The target is the RNA-binding protein KhpA, from Bacteria candidate phyla.

Target sequence: MKDLLDYIVKSLASKPDAVQITEETEGDTVNLSLSVAPEDMGMVIGKSGQTIRSIRKLLIARAMAENSNLRVNLNLVEVK

Starting antibody Fv, numbered sequentially along each chain: VH: EVTLKESGPALVKPTQTLTLTCTFSGFSLSLSYVGAGWIRQPPGKALEWLANIDSNDEKYYNPSLKNRLTISKDTSKNQVVLTMTNMDPVDTATYYCARLFAEVFDVWGQGTMVTVSS VL: DIQMTQSPSSLSASVGDRVTITCLASEDIKDEVAWYQQKPGKAPKLLIYAANQLQSGVPSRFSGSGSGTDYTLTISSLQPEDFATYYCQQYYSDPVTFGGGTKVEIK

Predicted structure:
């Protein structure tokens, strides 16, 4: 899960070296926390939230392809 | 910590214009990924959305309020202002401001009660 | 405008019960629904966004599900502090609209 998110976000970010991701599993939920440089926050969210929604859908599709029953939770963390 | 605080009059007479100010602390309204909105709640009733201003300064209004609303952002004061004209007793409500982050209202002010009566 | 019909309008349940609240949109909202908790005299608090995404700091007993027009908020094991009114909200299309609210009372 973390690897796919890392690849997608670093491919889009203007400052890929600032991308940080943590992955924690609690019960049947995978919690992904994504941090990017402040100037990349708008890109990750996208117009009307379209980009972050698409990223979530890809992560959920990856979990289904791996036959996991895990819920995927993606939180965008503000730096500071 | 991100916090919001509403300010304005507690009592307004019918026909008057209401001006409410939301002051943001713990982050800057000049950030390219945050916006703000206003929501009201009459006593004992459901939430009703009033207006949004997004990170690009685009403004969105509840059409049922017939152009009574104006929302603006003052980044130098870290404030968002709502103006509502021609107040009526049915507009009596608690008025909330909230931060718009990734299309949702993630942080809310405590609310301010506005009573409209003669 | 997209109407959000929330049911039930109120319910009573015991501590430890599983509680389900339903929100029906008048048209497909593509999972763009949020759920808020409001305790008496307090501002609403965001619980769930994007139908099934848990806001940071919200207890894991809260979950969201659904698609298309039908969405649910579930509390897997009701706690005394969950006594509140819950609102769904669509943000798919302007104007932003809320459900009528569900008041949850602890027996």
């Amino acid at each position: 899960m973390k690897d796919l998110l890392d690849y997608i976000v670093k491919s889009l970010a203007s400052k890929p070296d600032a991308v940080q991701i943590t992955e924690e599993t609690e019960g049947d939920t995978v919690n992904l926390s994504l941090s990017v440089a402040p100037e990349d926050m708008g890109m990750v969210i996208g117009k009307s939230g379209q980009t972050i929604r698409s990223i979530r859908k890809l992560l959920i599709a990856r979990a289904m392809a791996e036959n996991s029953n895990l819920r995927v939770n993606l939180n965008l963390v503000e730096v500071k | 910590e991100v916090t919001l605080k509403e300010s304005g009059p507690a009592l307004v007479k019918p026909t008057q214009t209401l001006t409410l100010t939301c002051t943001f602390s713990g982050f800057s309204l000049s950030l390219s990924y945050v916006g703000a909105g206003w929501i009201r709640q009459p006593p004992g009733k459901a939430l009703e959305w009033l207006a949004n201003i997004d990170s690009n300064d685009e403004k969105y209004y509840n059409p049922s309020l017939k152009n009574r609303l104006t929302i603006s952002k003052d980044t130098s004061k870290n404030q968002v202002v709502l103006t509502m004209t021609n107040m009526d007793p049915v507009d009596t409500a608690t008025y909330y401001c909230a931060r718009l982050f990734a299309e949702v209202f993630d942080v809310w002010g405590q609310g301010t009660m506005v009573t409209v009566s003669s | 405008d997209i109407q959000m019909t929330q049911s039930p309008s109120s319910l009573s349940a015991s501590v430890g019960d599983r509680v389900t609240i339903t929100c029906l949109a008048s048209e497909d909202i593509k999972d763009e629904v949020a759920w808020y908790q409001q305790k008496p005299g307090k501002a609403p608090k965001l619980l769930i966004y994007a139908a099934n995404q848990l806001q940071s700091g919200v207890p894991s007993r809260f979950s969201g599900s659904g698609s298309g027009t039908d969405y649910t908020l579930t509390i897997s094991s009701l706690q005394p502090e969950d006594f509140a009114t819950y609102y769904c909200q669509q943000y798919y299309s302007d104007p932003v609209t809320f459900g009528g609210g569900t008041k949850v009372e602890i027996k």

All structures and binding outcomes here are computed predictions, with no experimental measurement behind them.

What does VH Y33F/VL Q55R do to the starting design? VH Y33 rests against target M41 and E78 and hydrogen-bonds to E78, while VL Q55 grazes target N75.

Result: Binding is predicted to weaken greatly, and the starting design remains the template. No reliable complex emerges, so neither mutation can be singled out.

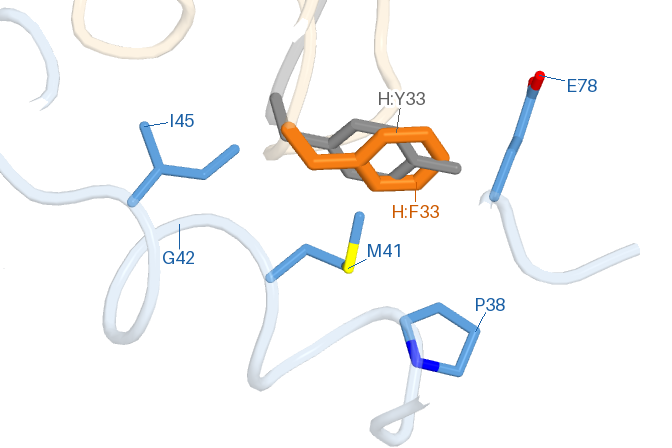
VH Y33F near target M41 and E78, with the old side chain gray, the new one orange and target residues blue. In every panel, a dashed line is a polar contact in that particular model; the text counts only contacts that most of the models share.

How does VH Y33V/R99K fare? Both original residues hold target E78, VH Y33 by a hydrogen bond and VH R99 by a salt bridge.

Result: The calculation strongly disfavors this mutant and cannot place it convincingly. Lysine keeps the positive charge, which suggests that charge alone is insufficient around target E78.

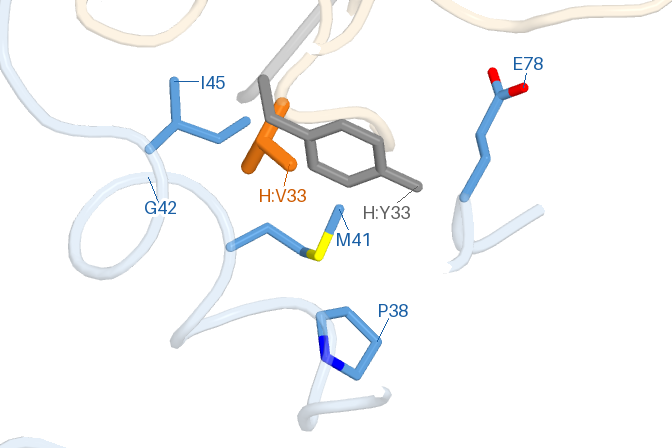
VH Y33V beside target M41, I45 and E78.

What follows from VL Q53D? The glutamine lies against target R56 and hydrogen-bonds to it and to the backbone of target V72 and L74.

Result: The modelled interaction gets much weaker, with no dependable binding geometry. Although aspartate could attract target R56, it is shorter and cannot donate hydrogen bonds, so it probably suits that backbone poorly.

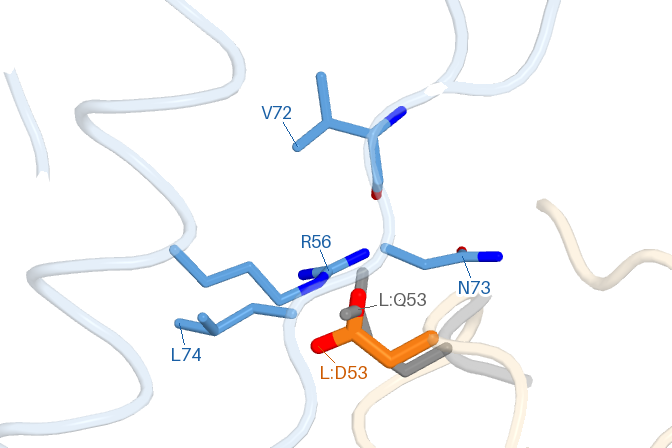
VL Q53D with target R56, V72, N73 and L74.

What is the effect of VH E103M, which replaces a CDR-H3 glutamate lying against target S48?

Result: This mutant is predicted to bind more tightly and becomes the template. Methionine contacts target S48 and G49, and the antibody shifts. Salt bridges form from VH E58 to target K47 and from VL D31 to target R56, while hydrogen bonds from VL Y49 to target L74 and VL Q53 to target R56 disappear. A neutral side chain may be easier to bury here than an unpaired charge.

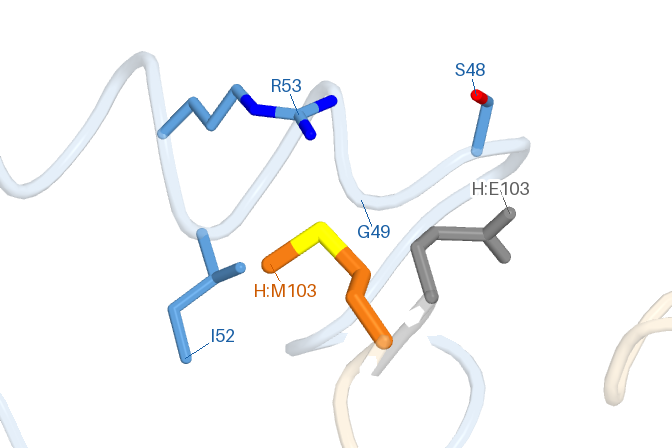
VH E103M near target S48, G49, I52 and R53.

How does VH Y33W/D54T compare with this template? VH Y33 contacts target M41 and hydrogen-bonds to target E78, while VH D54 only brushes target K47 and S48.

Result: It underperforms by a wide margin in silico. Tryptophan covers target P38, M41 and I45 without bonding to E78, and threonine finds no lasting partner. The antibody moves, breaking the salt bridge to target K47. Losing the tyrosine hydroxyl may matter, though every mutation at VH 33 comes paired with another.

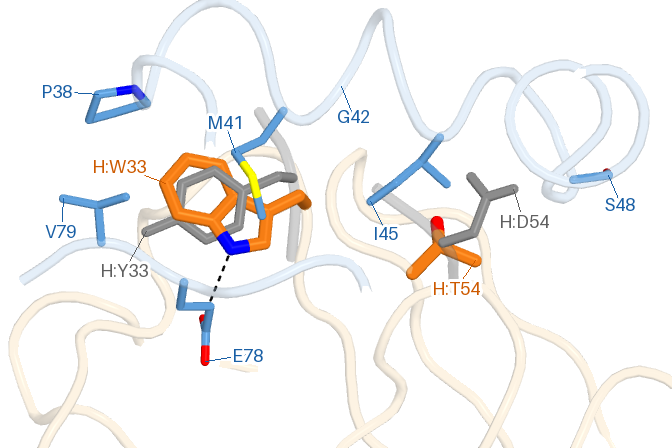
VH Y33W/D54T with target P38, M41, I45, S48 and E78.

What happens with VL Q53T? In the current template, the glutamine hydrogen-bonds to target N31 and N75 and leans on target N73 and N75.

Result: Predicted binding is essentially unchanged, and the template is kept. Threonine only skims target N73 and N75, while VH F27 gains contact with target E78. The glutamine seems dispensable in this arrangement, where it no longer holds the backbone of target V72 and L74.

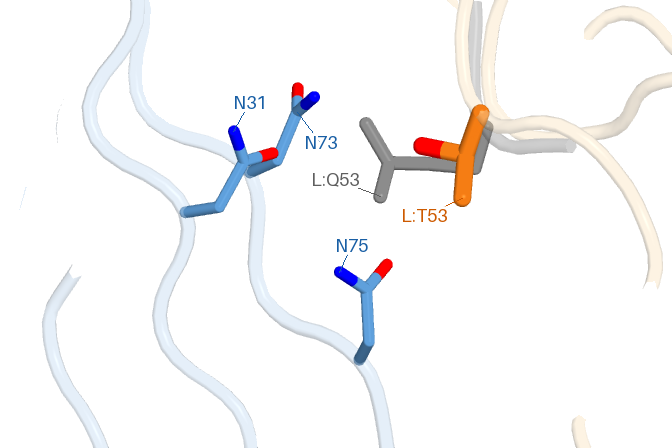
VL Q53T beside target N31, N73 and N75.

What do you expect from VH D54S/R99Y? VH D54 lightly touches target K47 and S48, and VH R99 forms a salt bridge with target E78.

Result: The pair is predicted to weaken binding severely, leaving no trustworthy complex to inspect. Both mutants lacking VH R99 fare badly, hinting that its guanidinium group matters, but neither isolates it.

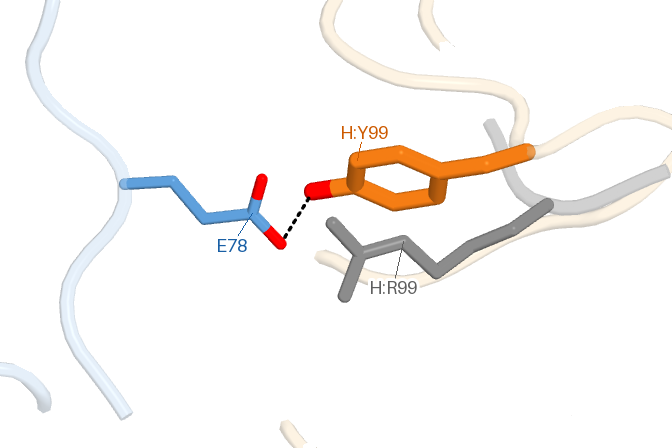
VH R99Y with target E78.

How does the interface respond to VH F101R? The phenylalanine sits against target M41, L76 and E78.

Result: The modelled interaction becomes far weaker. In a shifted complex, arginine makes a salt bridge with target E78 and a hydrogen bond to the backbone of target L76. These polar gains apparently cannot replace a ring against the hydrophobic side chains of target M41 and L76.

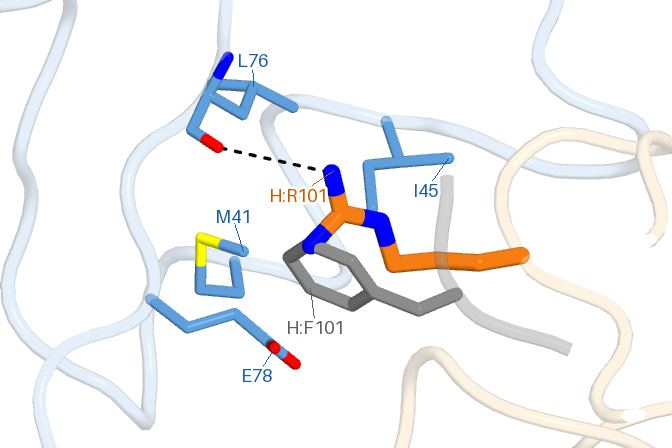
VH F101R among target M41, I45, L76 and E78.

What comes of VH A102W, where the alanine makes only faint contact with target I45?

Result: The mutation is disfavored by the calculation and is dropped. Tryptophan reaches target I52, L74, N75 and L76, but VH F101 loses its contact with target L76. The bulky ring may gain its place at the expense of a valuable neighbor.

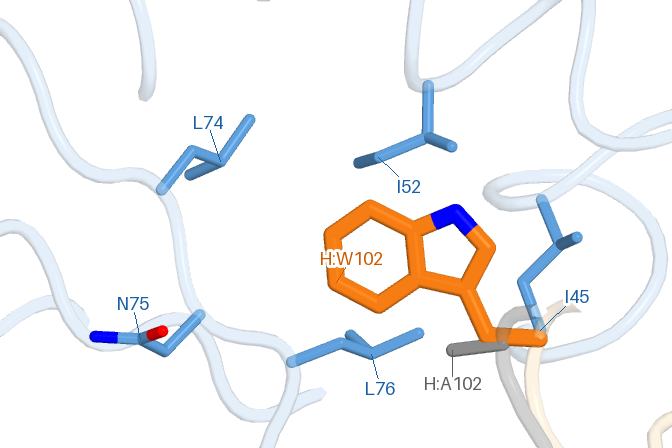
VH A102W with target I45, I52, L74, N75 and L76.

What does VH F101L do? It puts an aliphatic side chain in place of the ring that contacts target M41, L76 and E78.

Result: The mutant is predicted to bind much more weakly. Leucine merely grazes target I45, and the antibody repositions. Together with VH F101R, this suggests that the site needs the size and flat shape of phenylalanine as well as its hydrophobicity.

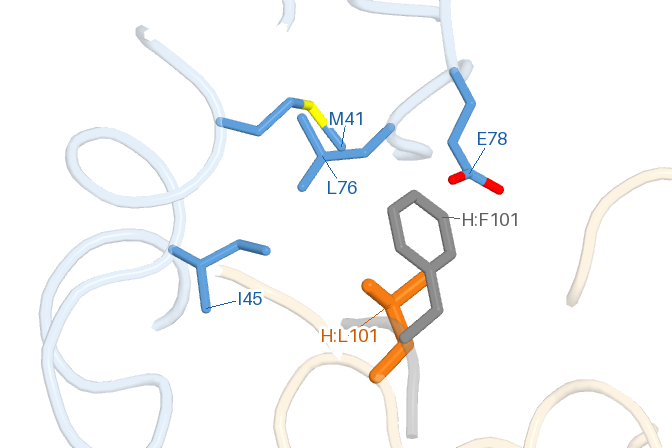
VH F101L among target M41, I45, L76 and E78.

How does VH F27H/VL N52D perform? VH F27 has marginal contact with target E78, and VL N52 hydrogen-bonds to target N73.

Result: In silico, it heavily underperforms the template. Histidine stays at the fringe of target E78, while aspartate trades the hydrogen bond for a salt bridge with target R71. These contacts do not explain so large a decline.

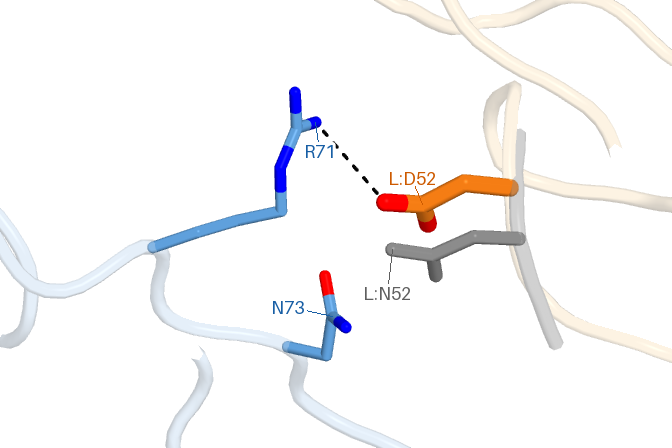
VL N52D near target R71 and N73.

What is the consequence of VL D31S? This CDR-L1 aspartate forms salt bridges with target R56 and R71.

Result: A large loss of binding strength is predicted. Serine scarcely reaches target N73, and backbone hydrogen bonds from VL K30 to target R56 and from VL Y91 to target R53 also vanish. In this template, the negative charge probably anchors VL against the target's arginines.

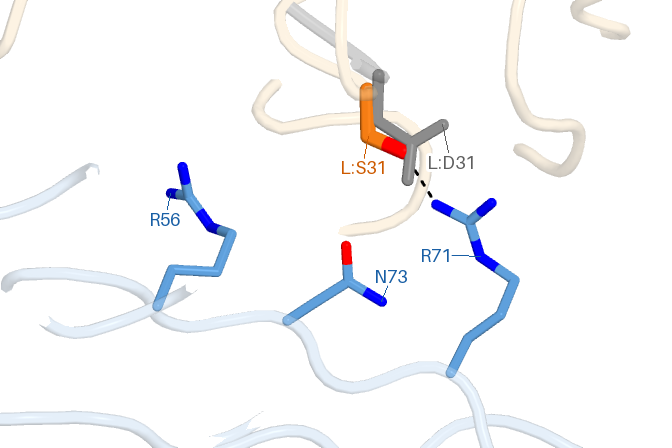
VL D31S with target R56, R71 and N73.

Where does VH L31Y/A102E lead? VH L31 has no persistent target contact, and VH A102 just brushes target I45.

Result: The pair is predicted to strengthen binding and joins VH E103M in the template. Glutamate lies against target I45 and I52 and forms a salt bridge with target R56, while tyrosine only skims target K80. The antibody shifts, letting VL Y49 engage target R56 and the backbone of target L74, while VH E58 leaves target K47. The new charge pair is a plausible contributor, but the two mutations are not tested separately.

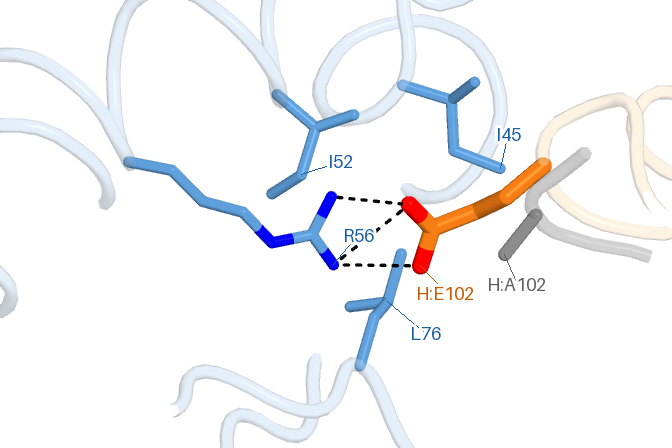
VH A102E near target I45, I52, R56 and L76.

What changes with VH E58N/VL E32Y? VH E58 now has no regular partner on the target, while VL E32 forms a salt bridge with target R53.

Result: The calculation favors this mutant, which becomes the template. Tyrosine lies against target R53 and hydrogen-bonds to the backbone of target S48, while asparagine makes no stable contact. The backbones of VL S60 and F62 gain hydrogen bonds to target R71, and VH E102 loses touch with target I52. Aromatic packing plus a hydrogen bond may outweigh the old salt bridge, although VH E58N could also contribute.

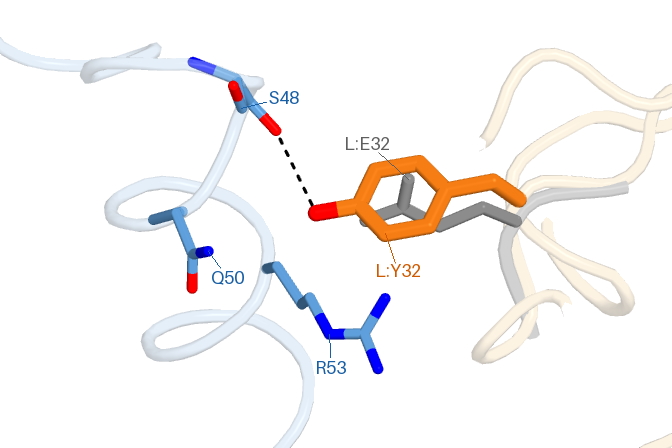
VL E32Y beside target S48, Q50 and R53.

What happens when VH E102A/M103E restores the starting residues at these positions? VH E102 touches target I45 and pairs with target R56, while VH M103 rests on target S48.

Result: The modelled interaction weakens sharply, so the template stands. Alanine still contacts target I45 and glutamate still contacts target S48, but the salt bridge to target R56 is gone. The loop's net charge is unchanged, suggesting that the placement of the acid matters, along with the methionine that helped on its own earlier.

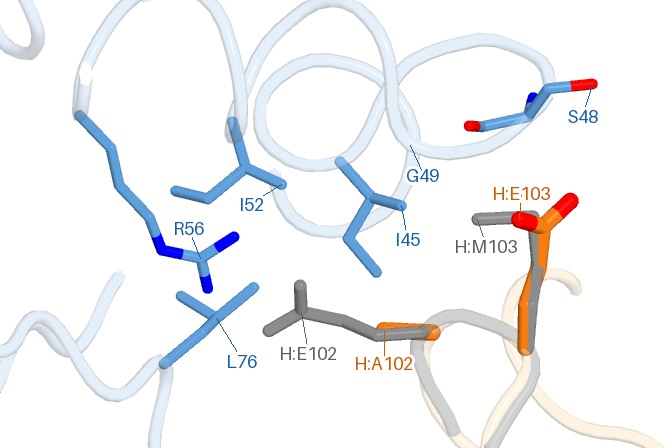
VH E102A/M103E with target I45, S48 and R56.

The best design carries VH L31Y/E58N/A102E/E103M and VL E32Y. Its interface is modelled with confidence, and it is predicted to bind far more tightly than the starting antibody.

Final sequence: VH: EVTLKESGPALVKPTQTLTLTCTFSGFSLSYSYVGAGWIRQPPGKALEWLANIDSNDNKYYNPSLKNRLTISKDTSKNQVVLTMTNMDPVDTATYYCARLFEMVFDVWGQGTMVTVSS VL: DIQMTQSPSSLSASVGDRVTITCLASEDIKDYVAWYQQKPGKAPKLLIYAANQLQSGVPSRFSGSGSGTDYTLTISSLQPEDFATYYCQQYYSDPVTFGGGTKVEIK

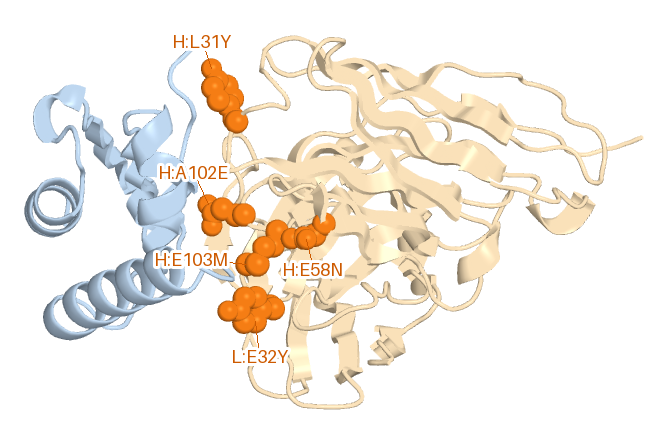
The whole final complex, with the target pale blue, the binder pale orange and side chains that differ from the start as orange spheres.

Against this target, the predictions favor aromatic residues on the patch around target M41 and L76, with polar partners for nearby E78. VH F101 supplies a flat hydrophobic ring, VH Y33 a ring and a hydrogen bond, and VH R99 a salt bridge. They also favor an acid at VH 102 facing target R56, a neutral methionine at VH 103 against target S48, and a tyrosine at VL 32 along target R53. Of these three gains, only the methionine is isolated by a single mutation.

Along the target strand from R71 to N75, the preferred design uses hydrogen bonds from VL Y49 and Q53 and from the backbones of VL L54, S60 and F62. An acid at VL 31 is also favored, at least where it reaches target R56 and R71.

The calculations argue against leucine or arginine at VH 101, tryptophan at VH 102 and aspartate at VL 53, and every mutant that replaces VH Y33 or R99 is disfavored. A new salt bridge or a larger side chain does not ensure tighter predicted binding, especially when it displaces an existing contact.